Scientist: The target is a DUF722 domain-containing protein from Lactobacillales: MASKDFKRVEQLLEDYPKLDSEIKKRRLALLYPVREYDENIGGSKSQSNTSLAENFVVTLDQDRRLARLEEQKFIIEEVLKKLHEDDYSVIKLYYFEKPRTLTWDGIAMATRNSRSRCFEVRKTVVEEIGRKLGELD

The starting design is a 66-residue minibinder: MSEDEIEAEYEMLFDQVVALQRQLGEAEDEGDDEERERLVRRIDEAAEKLFARQRERVRARMEAAQ

Here is the predicted structure of the unmutated complex.
Amino acid sequence: MASKDFKRVEQLLEDYPKLDSEIKKRRLALLYPVREYDENIGGSKSQSNTSLAENFVVTLDQDRRLARLEEQKFIIEEVLKKLHEDDYSVIKLYYFEKPRTLTWDGIAMATRNSRSRCFEVRKTVVEEIGRKLGELD
Amino acid sequence: MSEDEIEAEYEMLFDQVVALQRQLGEAEDEGDDEERERLVRRIDEAAEKLFARQRERVRARMEAAQ
Repeated sequence: MASKDFKRVEQLLEDYPKLDSEIKKRRLALLYPVREYDENIGGSKSQSNTSLAENFVVTLDQDRRLARLEEQKFIIEEVLKKLHEDDYSVIKLYYFEKPRTLTWDGIAMATRNSRSRCFEVRKTVVEEIGRKLGELD
Repeated sequence: MSEDEIEAEYEMLFDQVVALQRQLGEAEDEGDDEERERLVRRIDEAAEKLFARQRERVRARMEAAQ
């Protein structure tokens, strides 16, 4: 896996604790998009020029954003639920708990893993998520 | 439900939501609060089905990939 792809997947994991909140926000944006006159500063309140085509494009954009988030959530959760409890704890302490306060040695001690096992768990999880996101070929 | 049936229903629900959004905008512009409230309820009902179908689409895609 290229290092840019590895770092991108790591960012998805760091953002995972906020993913449900982001999905809820996108659902509302899909259902109730901001219209042109709602964005005007000092504009007329009576203007309602939004066409069906403009509403469709805005709603479709939000739908595509939402579908990507749902896909990310599904893949991350499928990979995580297969982990033994100790391995999941490595991912939780390194990616999900902010601010990160433990070194890798601290994570190893807290999860009853060796340091090298912690790195192996990280690599395996990140690469499996990346593989599923990058499609199978 | 087949992937083709899921996709067809999703597209129908998506088009329904877009049509309801237009009607909601018209009701808001006219100040018709009763119609606006009715349309919000209809949008919420369609949305529940739409998002359920979206989750099914994602599941089907991921299962087809492996």

Where do they meet?

Colleague: The binder's two helices lie across a mostly helical site. Helix 1 faces target Phe56, Thr59 and Asp63 and a loop bearing Tyr32, Pro33 and Arg35. Helix 2 runs from target Leu31 and Tyr32 past Leu66 to Phe74. All structures and outcomes here are predicted by computation, not measured in a laboratory.

Scientist: Call the best binder at each point the parent sequence. What does the first substitution, glutamate 28 to tryptophan, do?

Colleague: It scores far below the parent sequence. Glu28, on helix 1, forms a salt bridge with target Arg35, whereas the uncharged tryptophan finds no stable partner. Contacts with target Leu52, Thr59 and Leu60 also go, suggesting a disturbance along the helix.

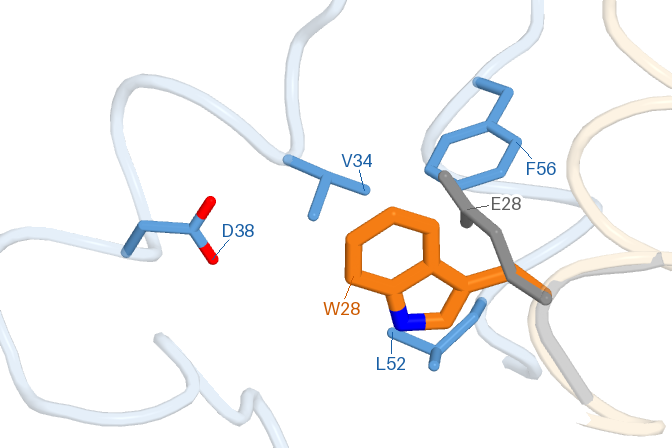
Glutamate 28 (gray) to tryptophan (orange), with target Val34, Asp38, Leu52 and Phe56 (blue), the old binder overlaid on the new pose. Dashes in these pictures mark polar contacts in a single prediction; the text follows the consensus of the predictions, so the two can differ.

Scientist: What about glycine 25 to alanine with arginine 55 to lysine?

Colleague: The pair outperforms the parent sequence in silico, and both are kept. On helix 1, Gly25 only grazes target Arg35, while alanine's methyl group rests against it; alanine also generally favors helices. Lys55, on helix 2, remains a positive charge near target Arg27, and binder Arg57 gains a salt bridge to target Asp63. Neither substitution can be credited alone.

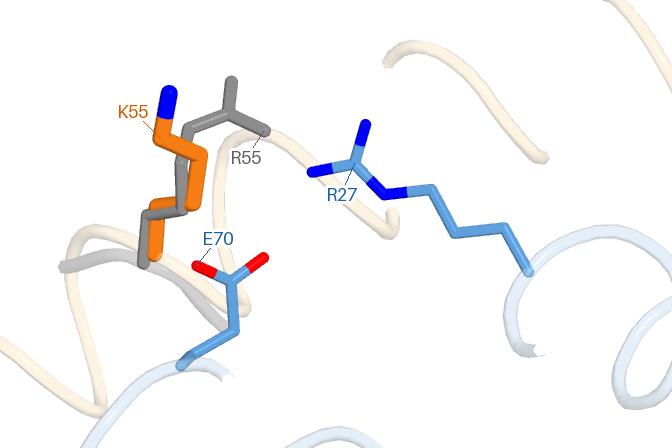
Arginine 55 to lysine, with target Arg27 and Glu70.

Scientist: And glutamine 54 to valine?

Colleague: It underperforms in silico by a wide margin. Gln54, on helix 2, hydrogen-bonds to target Asp63 and touches Ala67. Valine keeps the Ala67 contact but cannot make the bond, and helix 1 loses contacts with target Arg35, Thr59 and Asp63. New contacts with target Glu70 and Glu135 apparently do not compensate.

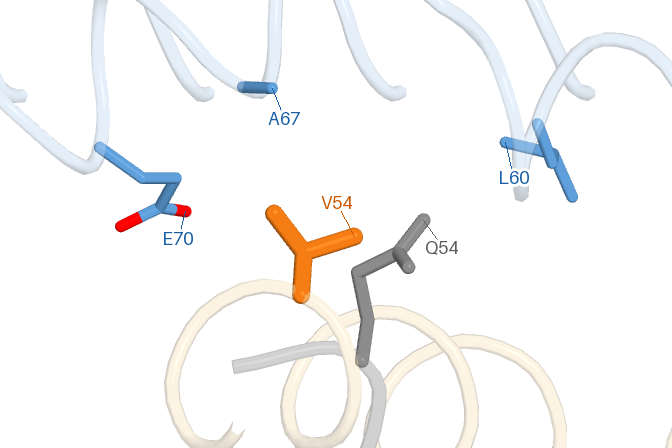
Glutamine 54 to valine, with target Leu60, Ala67 and Glu70, the old binder overlaid on the new pose.

Scientist: The next trial combines leucine 50 to isoleucine, phenylalanine 51 to glutamine and arginine 59 to tryptophan.

Colleague: It scores far below the parent sequence, with no reliable bound arrangement. Beforehand, on helix 2, Leu50 brushes target Leu30, Arg59 lies against target Phe74, and Phe51 nestles among target Arg27, Leu30, Leu31 and Leu66. A polar amide probably suits those leucines poorly, though any of the substitutions could contribute.

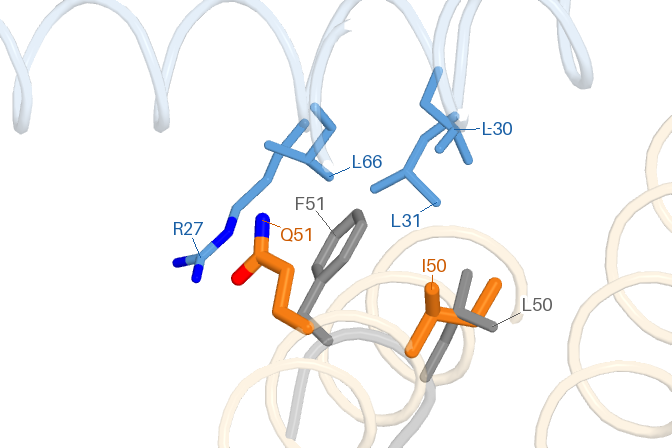
Phenylalanine 51 to glutamine and leucine 50 to isoleucine, overlaid on the earlier pose, with target Arg27, Leu30, Leu31 and Leu66.

Scientist: How does valine 18 to glutamate fare with valine 58 to phenylalanine?

Colleague: The pair greatly underperforms in silico. Val18, on helix 1, meets target Phe56, which the charged glutamate hardly touches. On helix 2, Val58 contacts target Glu70 and Glu71, but the bulkier ring keeps only Glu71. Contacts with target Thr59, Leu60 and Asp63 are lost too. Charge, bulk or both may be responsible.

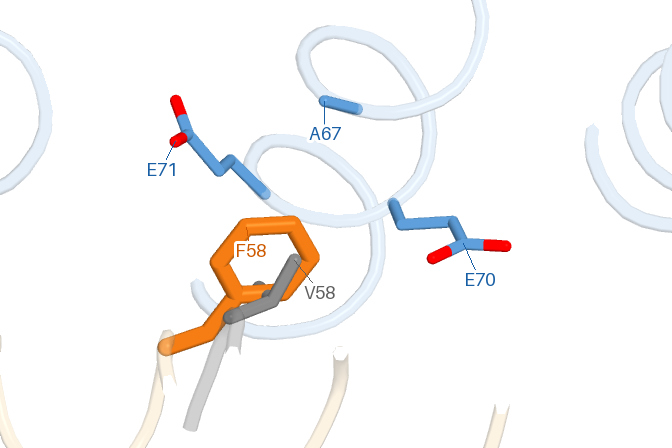
Valine 58 to phenylalanine, with target Ala67, Glu70 and Glu71.

Scientist: And glutamine 21 to leucine with isoleucine 43 to tryptophan?

Colleague: That scores far below the parent sequence, and the binder cannot be placed with confidence. Gln21, on helix 1, hydrogen-bonds to target Thr59 and the backbone of Leu30 and Leu31. Ile43, on helix 2, sits against target Leu31 and Tyr32. Leucine cannot make those bonds and tryptophan may crowd the loop, but the cause is unresolved.

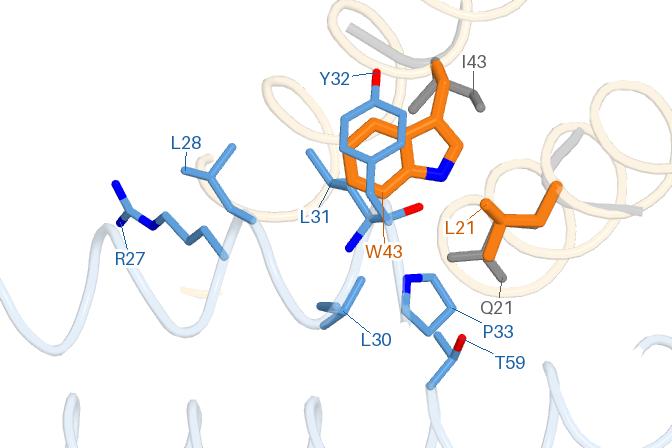
Glutamine 21 to leucine and isoleucine 43 to tryptophan, overlaid on the earlier pose, with target Leu30, Leu31, Tyr32 and Thr59.

Scientist: What of valine 40 to isoleucine with phenylalanine 51 to tyrosine?

Colleague: It underperforms heavily in silico, again without a dependable pose. Val40, on helix 2, originally touches target Tyr32. Each substitution adds little bulk, but tyrosine would bring a hydroxyl among the target leucines around binder position 51. Burying it could be costly, although this trial doesn't isolate that.

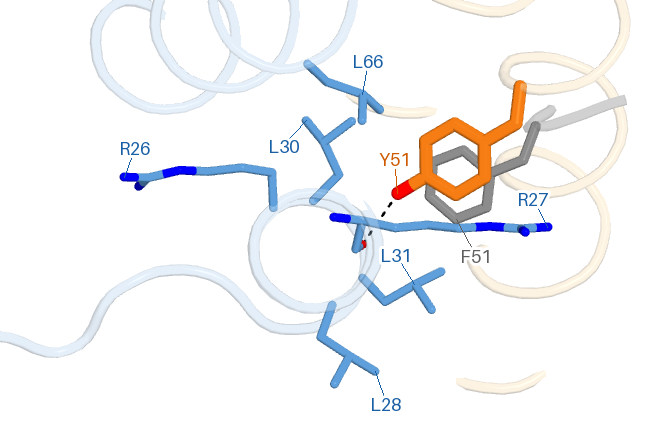
Phenylalanine 51 to tyrosine, with target Arg27, Leu30, Leu31 and Leu66.

Scientist: And methionine 62 to phenylalanine?

Colleague: It scores above the parent sequence and is carried forward. Near the end of helix 2, Met62 contacts target Glu71, Phe74, Ile75 and Leu136; phenylalanine contacts Phe74, Ile75 and Lys132. A rigid ring plausibly suits this largely nonpolar patch. Binder Val58 also reaches target Phe74, and binder Gln54 shifts from target Ala67 to Leu66. The gain comes despite binder Arg57 losing its salt bridge and Phe51 leaving target Leu30.

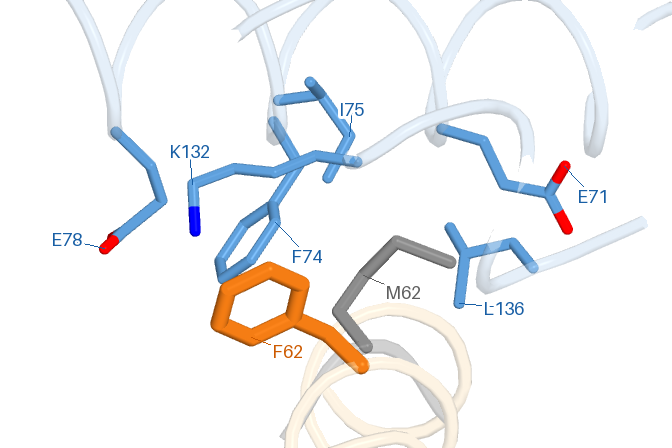
Methionine 62 to phenylalanine, with target Phe74, Ile75, Lys132 and Leu136.

Scientist: What about aspartate 29 to tyrosine with glutamine 54 to phenylalanine?

Colleague: Together they score far below the parent sequence. Asp29, on helix 1, pairs with target Arg35, while tyrosine makes no lasting contact. Phe54 adds target Leu60 and Ala67 to glutamine's contacts, but binder Tyr10 and Phe14 stop packing against target Asp63. The missing charge or the intruding ring could be to blame.

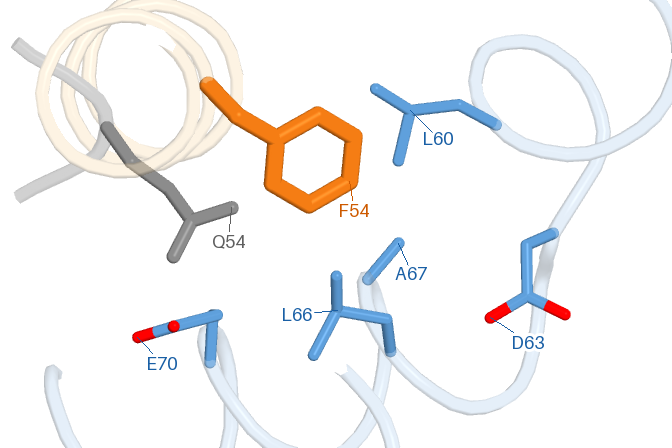
Glutamine 54 to phenylalanine, with target Leu60, Asp63, Leu66, Ala67 and Glu70.

Scientist: And glutamine 54 to arginine?

Colleague: It underperforms in silico. Here glutamine rests against target Leu66 and Glu70. Arginine makes salt bridges with Asp63 and Glu70 and bonds to the Asp63 backbone. Yet binder Tyr10, Gln21 and Phe51 lose contacts with target Asp63, Thr59 and Leu31, respectively. Accommodating the longer side chain may cost more than the charge pairing returns.

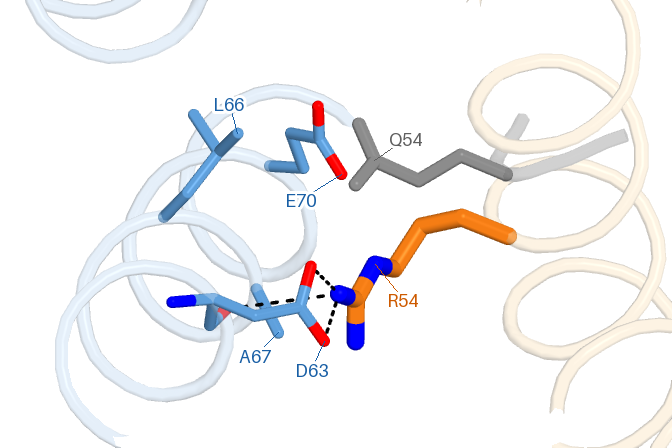
Glutamine 54 to arginine, with target Asp63, Leu66, Ala67 and Glu70.

Scientist: Next comes phenylalanine 14 to leucine with glutamine 21 to isoleucine.

Colleague: This scores far below the parent sequence. Phe14, on helix 1, covers target Thr59, Leu60 and Asp63; leucine retains only Asp63. Ile21 trades glutamine's hydrogen bonds for contact with target Leu31, and binder Ile43 leaves target Tyr32. The combined losses may explain the drop.

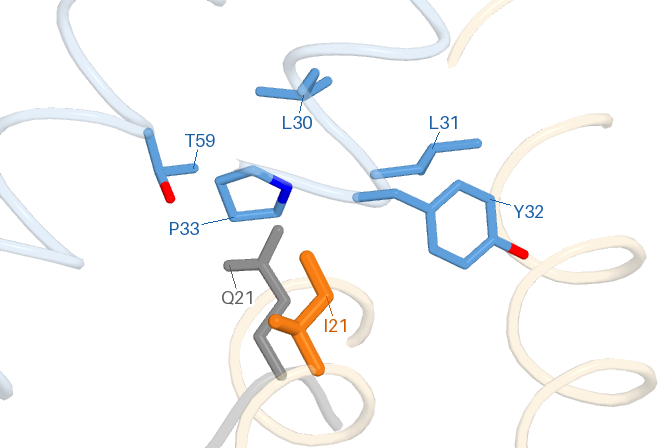
Glutamine 21 to isoleucine, with target Leu30, Leu31, Pro33 and Thr59.

Scientist: How about valine 18 to alanine?

Colleague: The variant underperforms in silico. Valine reaches target Phe56, while alanine holds no consistent contact, and binder Gln21 loses its bond to target Thr59. In this parent sequence alanine seems too short, despite new contacts elsewhere with target Leu30 and Leu136.

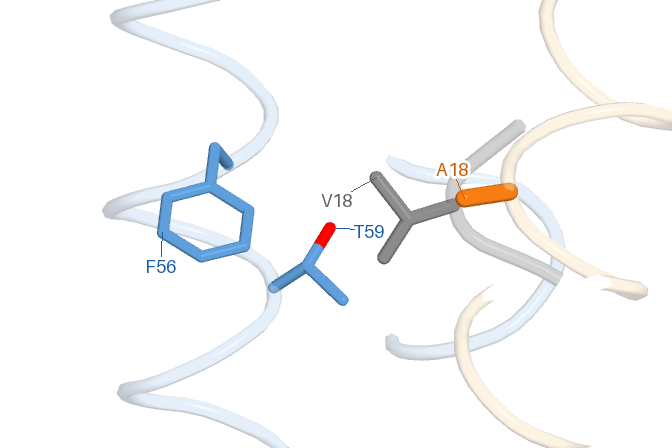
Valine 18 to alanine, with target Phe56 and Thr59.

Scientist: And valine 40 to tyrosine?

Colleague: It scores about level with the parent sequence, which stays. Either side chain leans on target Tyr32, so the larger ring finds no new partner. Elsewhere, binder Ala25 leaves target Arg35, and binder Gln54 swaps target Leu66 for Ala67.

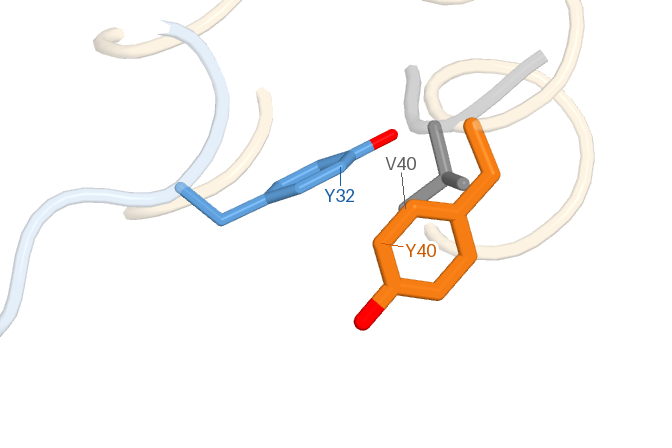
Valine 40 to tyrosine, with target Tyr32.

Scientist: What about aspartate 15 to leucine, glutamine 21 to isoleucine and alanine 47 to glycine?

Colleague: The combination outperforms the parent sequence in silico and replaces it. On helix 1, Leu15 grazes target Phe56, where aspartate has no stable contact. Ile21 gives up the hydrogen bonds but now meets both Leu31 and Pro33 of the target. Gly47, on helix 2, largely relinquishes alanine's contact with Leu31, and binder Val18 gains target Thr59.

Unlike the earlier Ile21 variant, this one retains Phe14, and glycine may leave room for isoleucine to settle against the nonpolar residues. That is an inference, since none of these substitutions is tested alone.

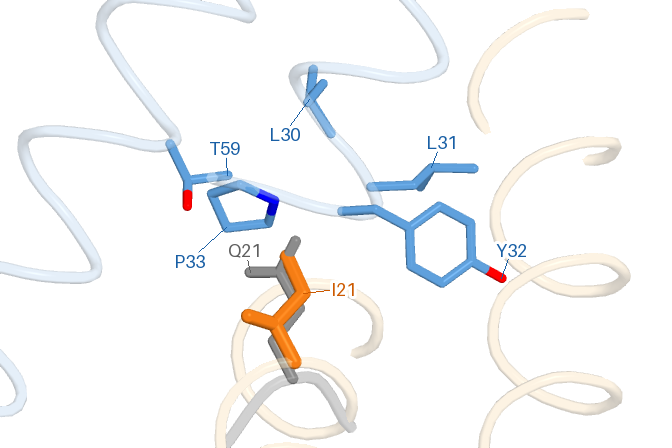
Glutamine 21 to isoleucine, with target Leu31, Tyr32, Pro33 and Thr59.

Scientist: And valine 18 to alanine with glutamine 54 to isoleucine?

Colleague: They score below the parent sequence. Ala18 only skims target Phe56 and Thr59, which valine packs against. Ile54 adds target Leu66 and Glu70 to glutamine's Ala67 contact, while binder Ile43 loses target Tyr32. Either substitution could carry the cost.

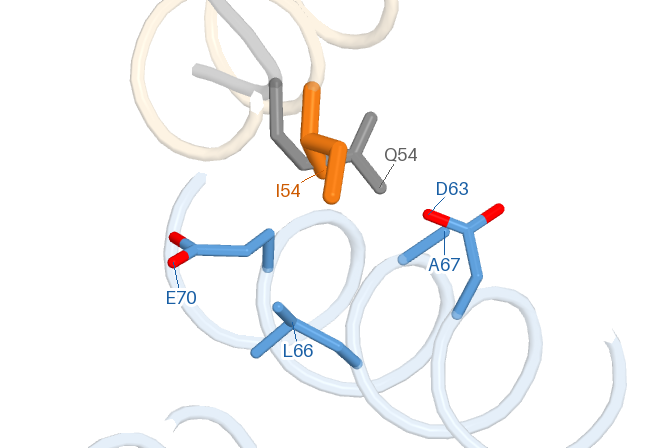
Glutamine 54 to isoleucine, with target Asp63, Leu66, Ala67 and Glu70.

Scientist: How does leucine 24 to arginine fare with valine 58 to isoleucine?

Colleague: It roughly ties in silico, and neither is kept. Arg24, on helix 1, preserves leucine's contact with target Tyr32 and adds a hydrogen bond to the Leu31 backbone, without evident benefit. Ile58, like valine, touches target Glu70, Glu71 and Phe74.

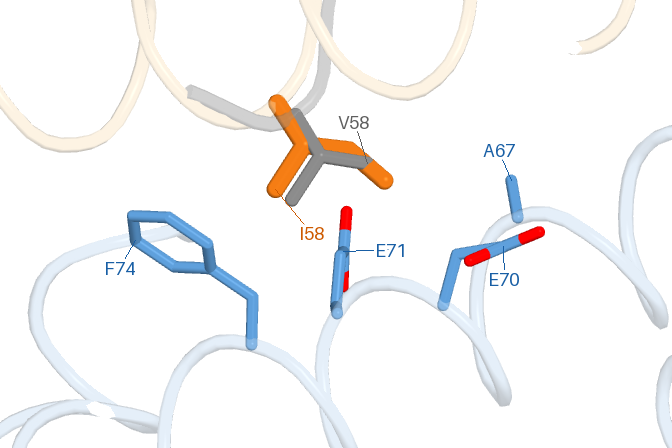
Valine 58 to isoleucine, with target Ala67, Glu70, Glu71 and Phe74.

Scientist: And valine 58 to isoleucine alone?

Colleague: It too scores about level and is not adopted. Its partners are unchanged, though binder Val18 picks up target Asn55. The extra carbon seems tolerated, which suggests that Arg24 in the previous trial is also roughly neutral.

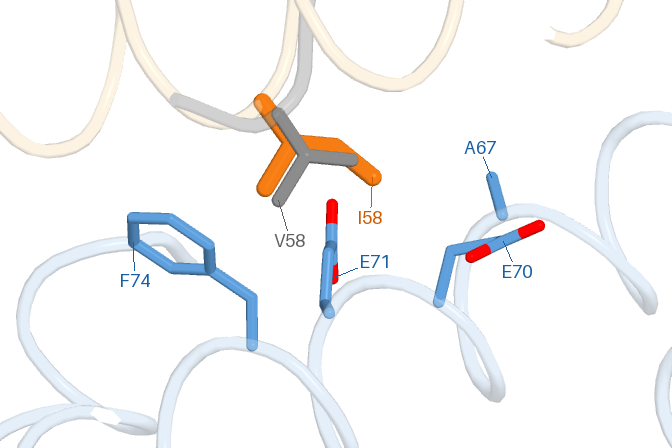
Valine 58 to isoleucine, with target Glu70, Glu71 and Phe74.

Scientist: What about phenylalanine 14 to leucine, valine 18 to alanine and valine 58 to isoleucine?

Colleague: They roughly match the parent sequence in silico, so it stands. Leu14 keeps target Phe56, Thr59, Leu60 and Asp63, Ala18 keeps Phe56 and Thr59, and Ile58 keeps valine's partners. The smaller residues at 14 and 18 lose contacts in earlier trials, so their effect appears to depend on the surrounding sequence.

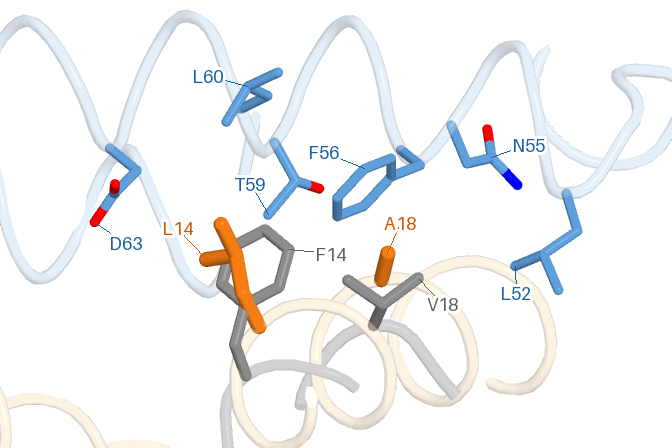
Phenylalanine 14 to leucine and valine 18 to alanine, with target Phe56, Thr59, Leu60 and Asp63.

Scientist: And phenylalanine 14 to leucine with glutamine 54 to isoleucine?

Colleague: That pair underperforms in silico. Ile54 again spreads from target Ala67 onto Leu66 and Glu70, but Leu14 loses target Phe56 and Asp63 and scarcely reaches Thr59 and Leu60. Since Leu14 holds those contacts in the previous trial, Ile54 may alter how helix 1 sits.

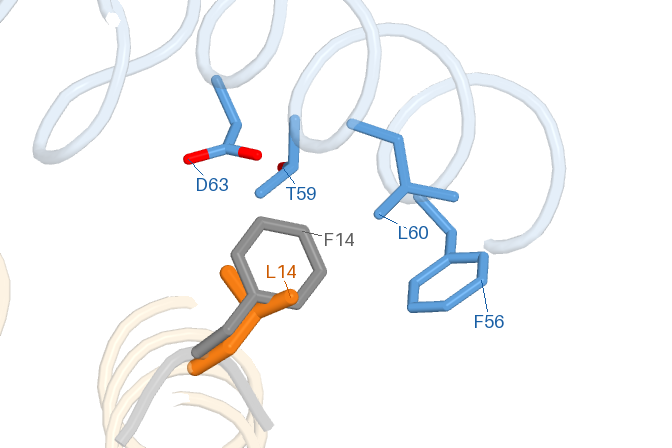
Phenylalanine 14 to leucine, with target Phe56, Thr59, Leu60 and Asp63.

Scientist: Which design is best overall?

Colleague: The one carrying Leu15, Ile21, Ala25, Gly47, Lys55 and Phe62. It scores far above the start, with a confidently predicted interface.

Its sequence is: MSEDEIEAEYEMLFLQVVALIRQLAEAEDEGDDEERERLVRRIDEAGEKLFARQKERVRARFEAAQ

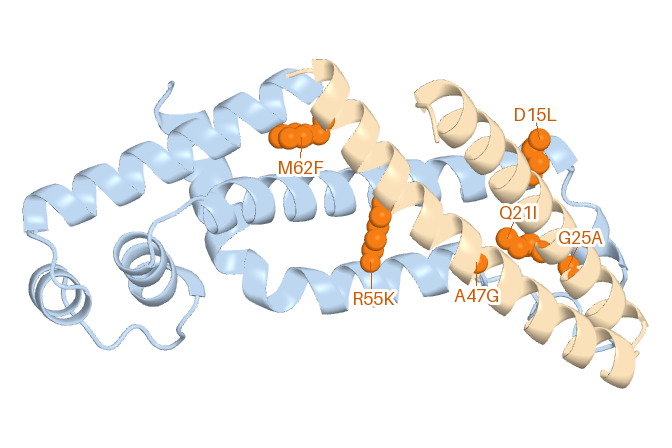
The whole final complex, target pale blue and binder pale orange, with side chains that differ from the start as orange spheres.

Scientist: So what does this target want from a binder?

Colleague: The predictions favor nonpolar contacts along both helices: Phe51 against target Leu31 and Leu66, Phe62 against target Phe74 and Ile75, and Phe14 and Val18 around target Phe56, where smaller residues hold up in only one combination. Valine or isoleucine suits binder position 58.

At the target loop, they favor acidic Glu28 and Asp29 with small Ala25 beside target Arg35, and Ile43 against target Tyr32. Binder position 21 can hydrogen-bond as glutamine or pack as isoleucine, the latter favored alongside Leu15 and Gly47. Binder Tyr10, Asp44 and Arg61 supply polar contacts with target Asp63, Tyr32 and Glu71, respectively, though no trial varies them.

The predictions also favor keeping Gln54: every variant replacing it scores lower, even with added contacts, and its own shifting contacts don't fully explain why. They disfavor tryptophan at 28 and, on evidence from combined substitutions only, tyrosine at 29, polar groups at 51, negative charge at 18 and large rings at 43 or 58.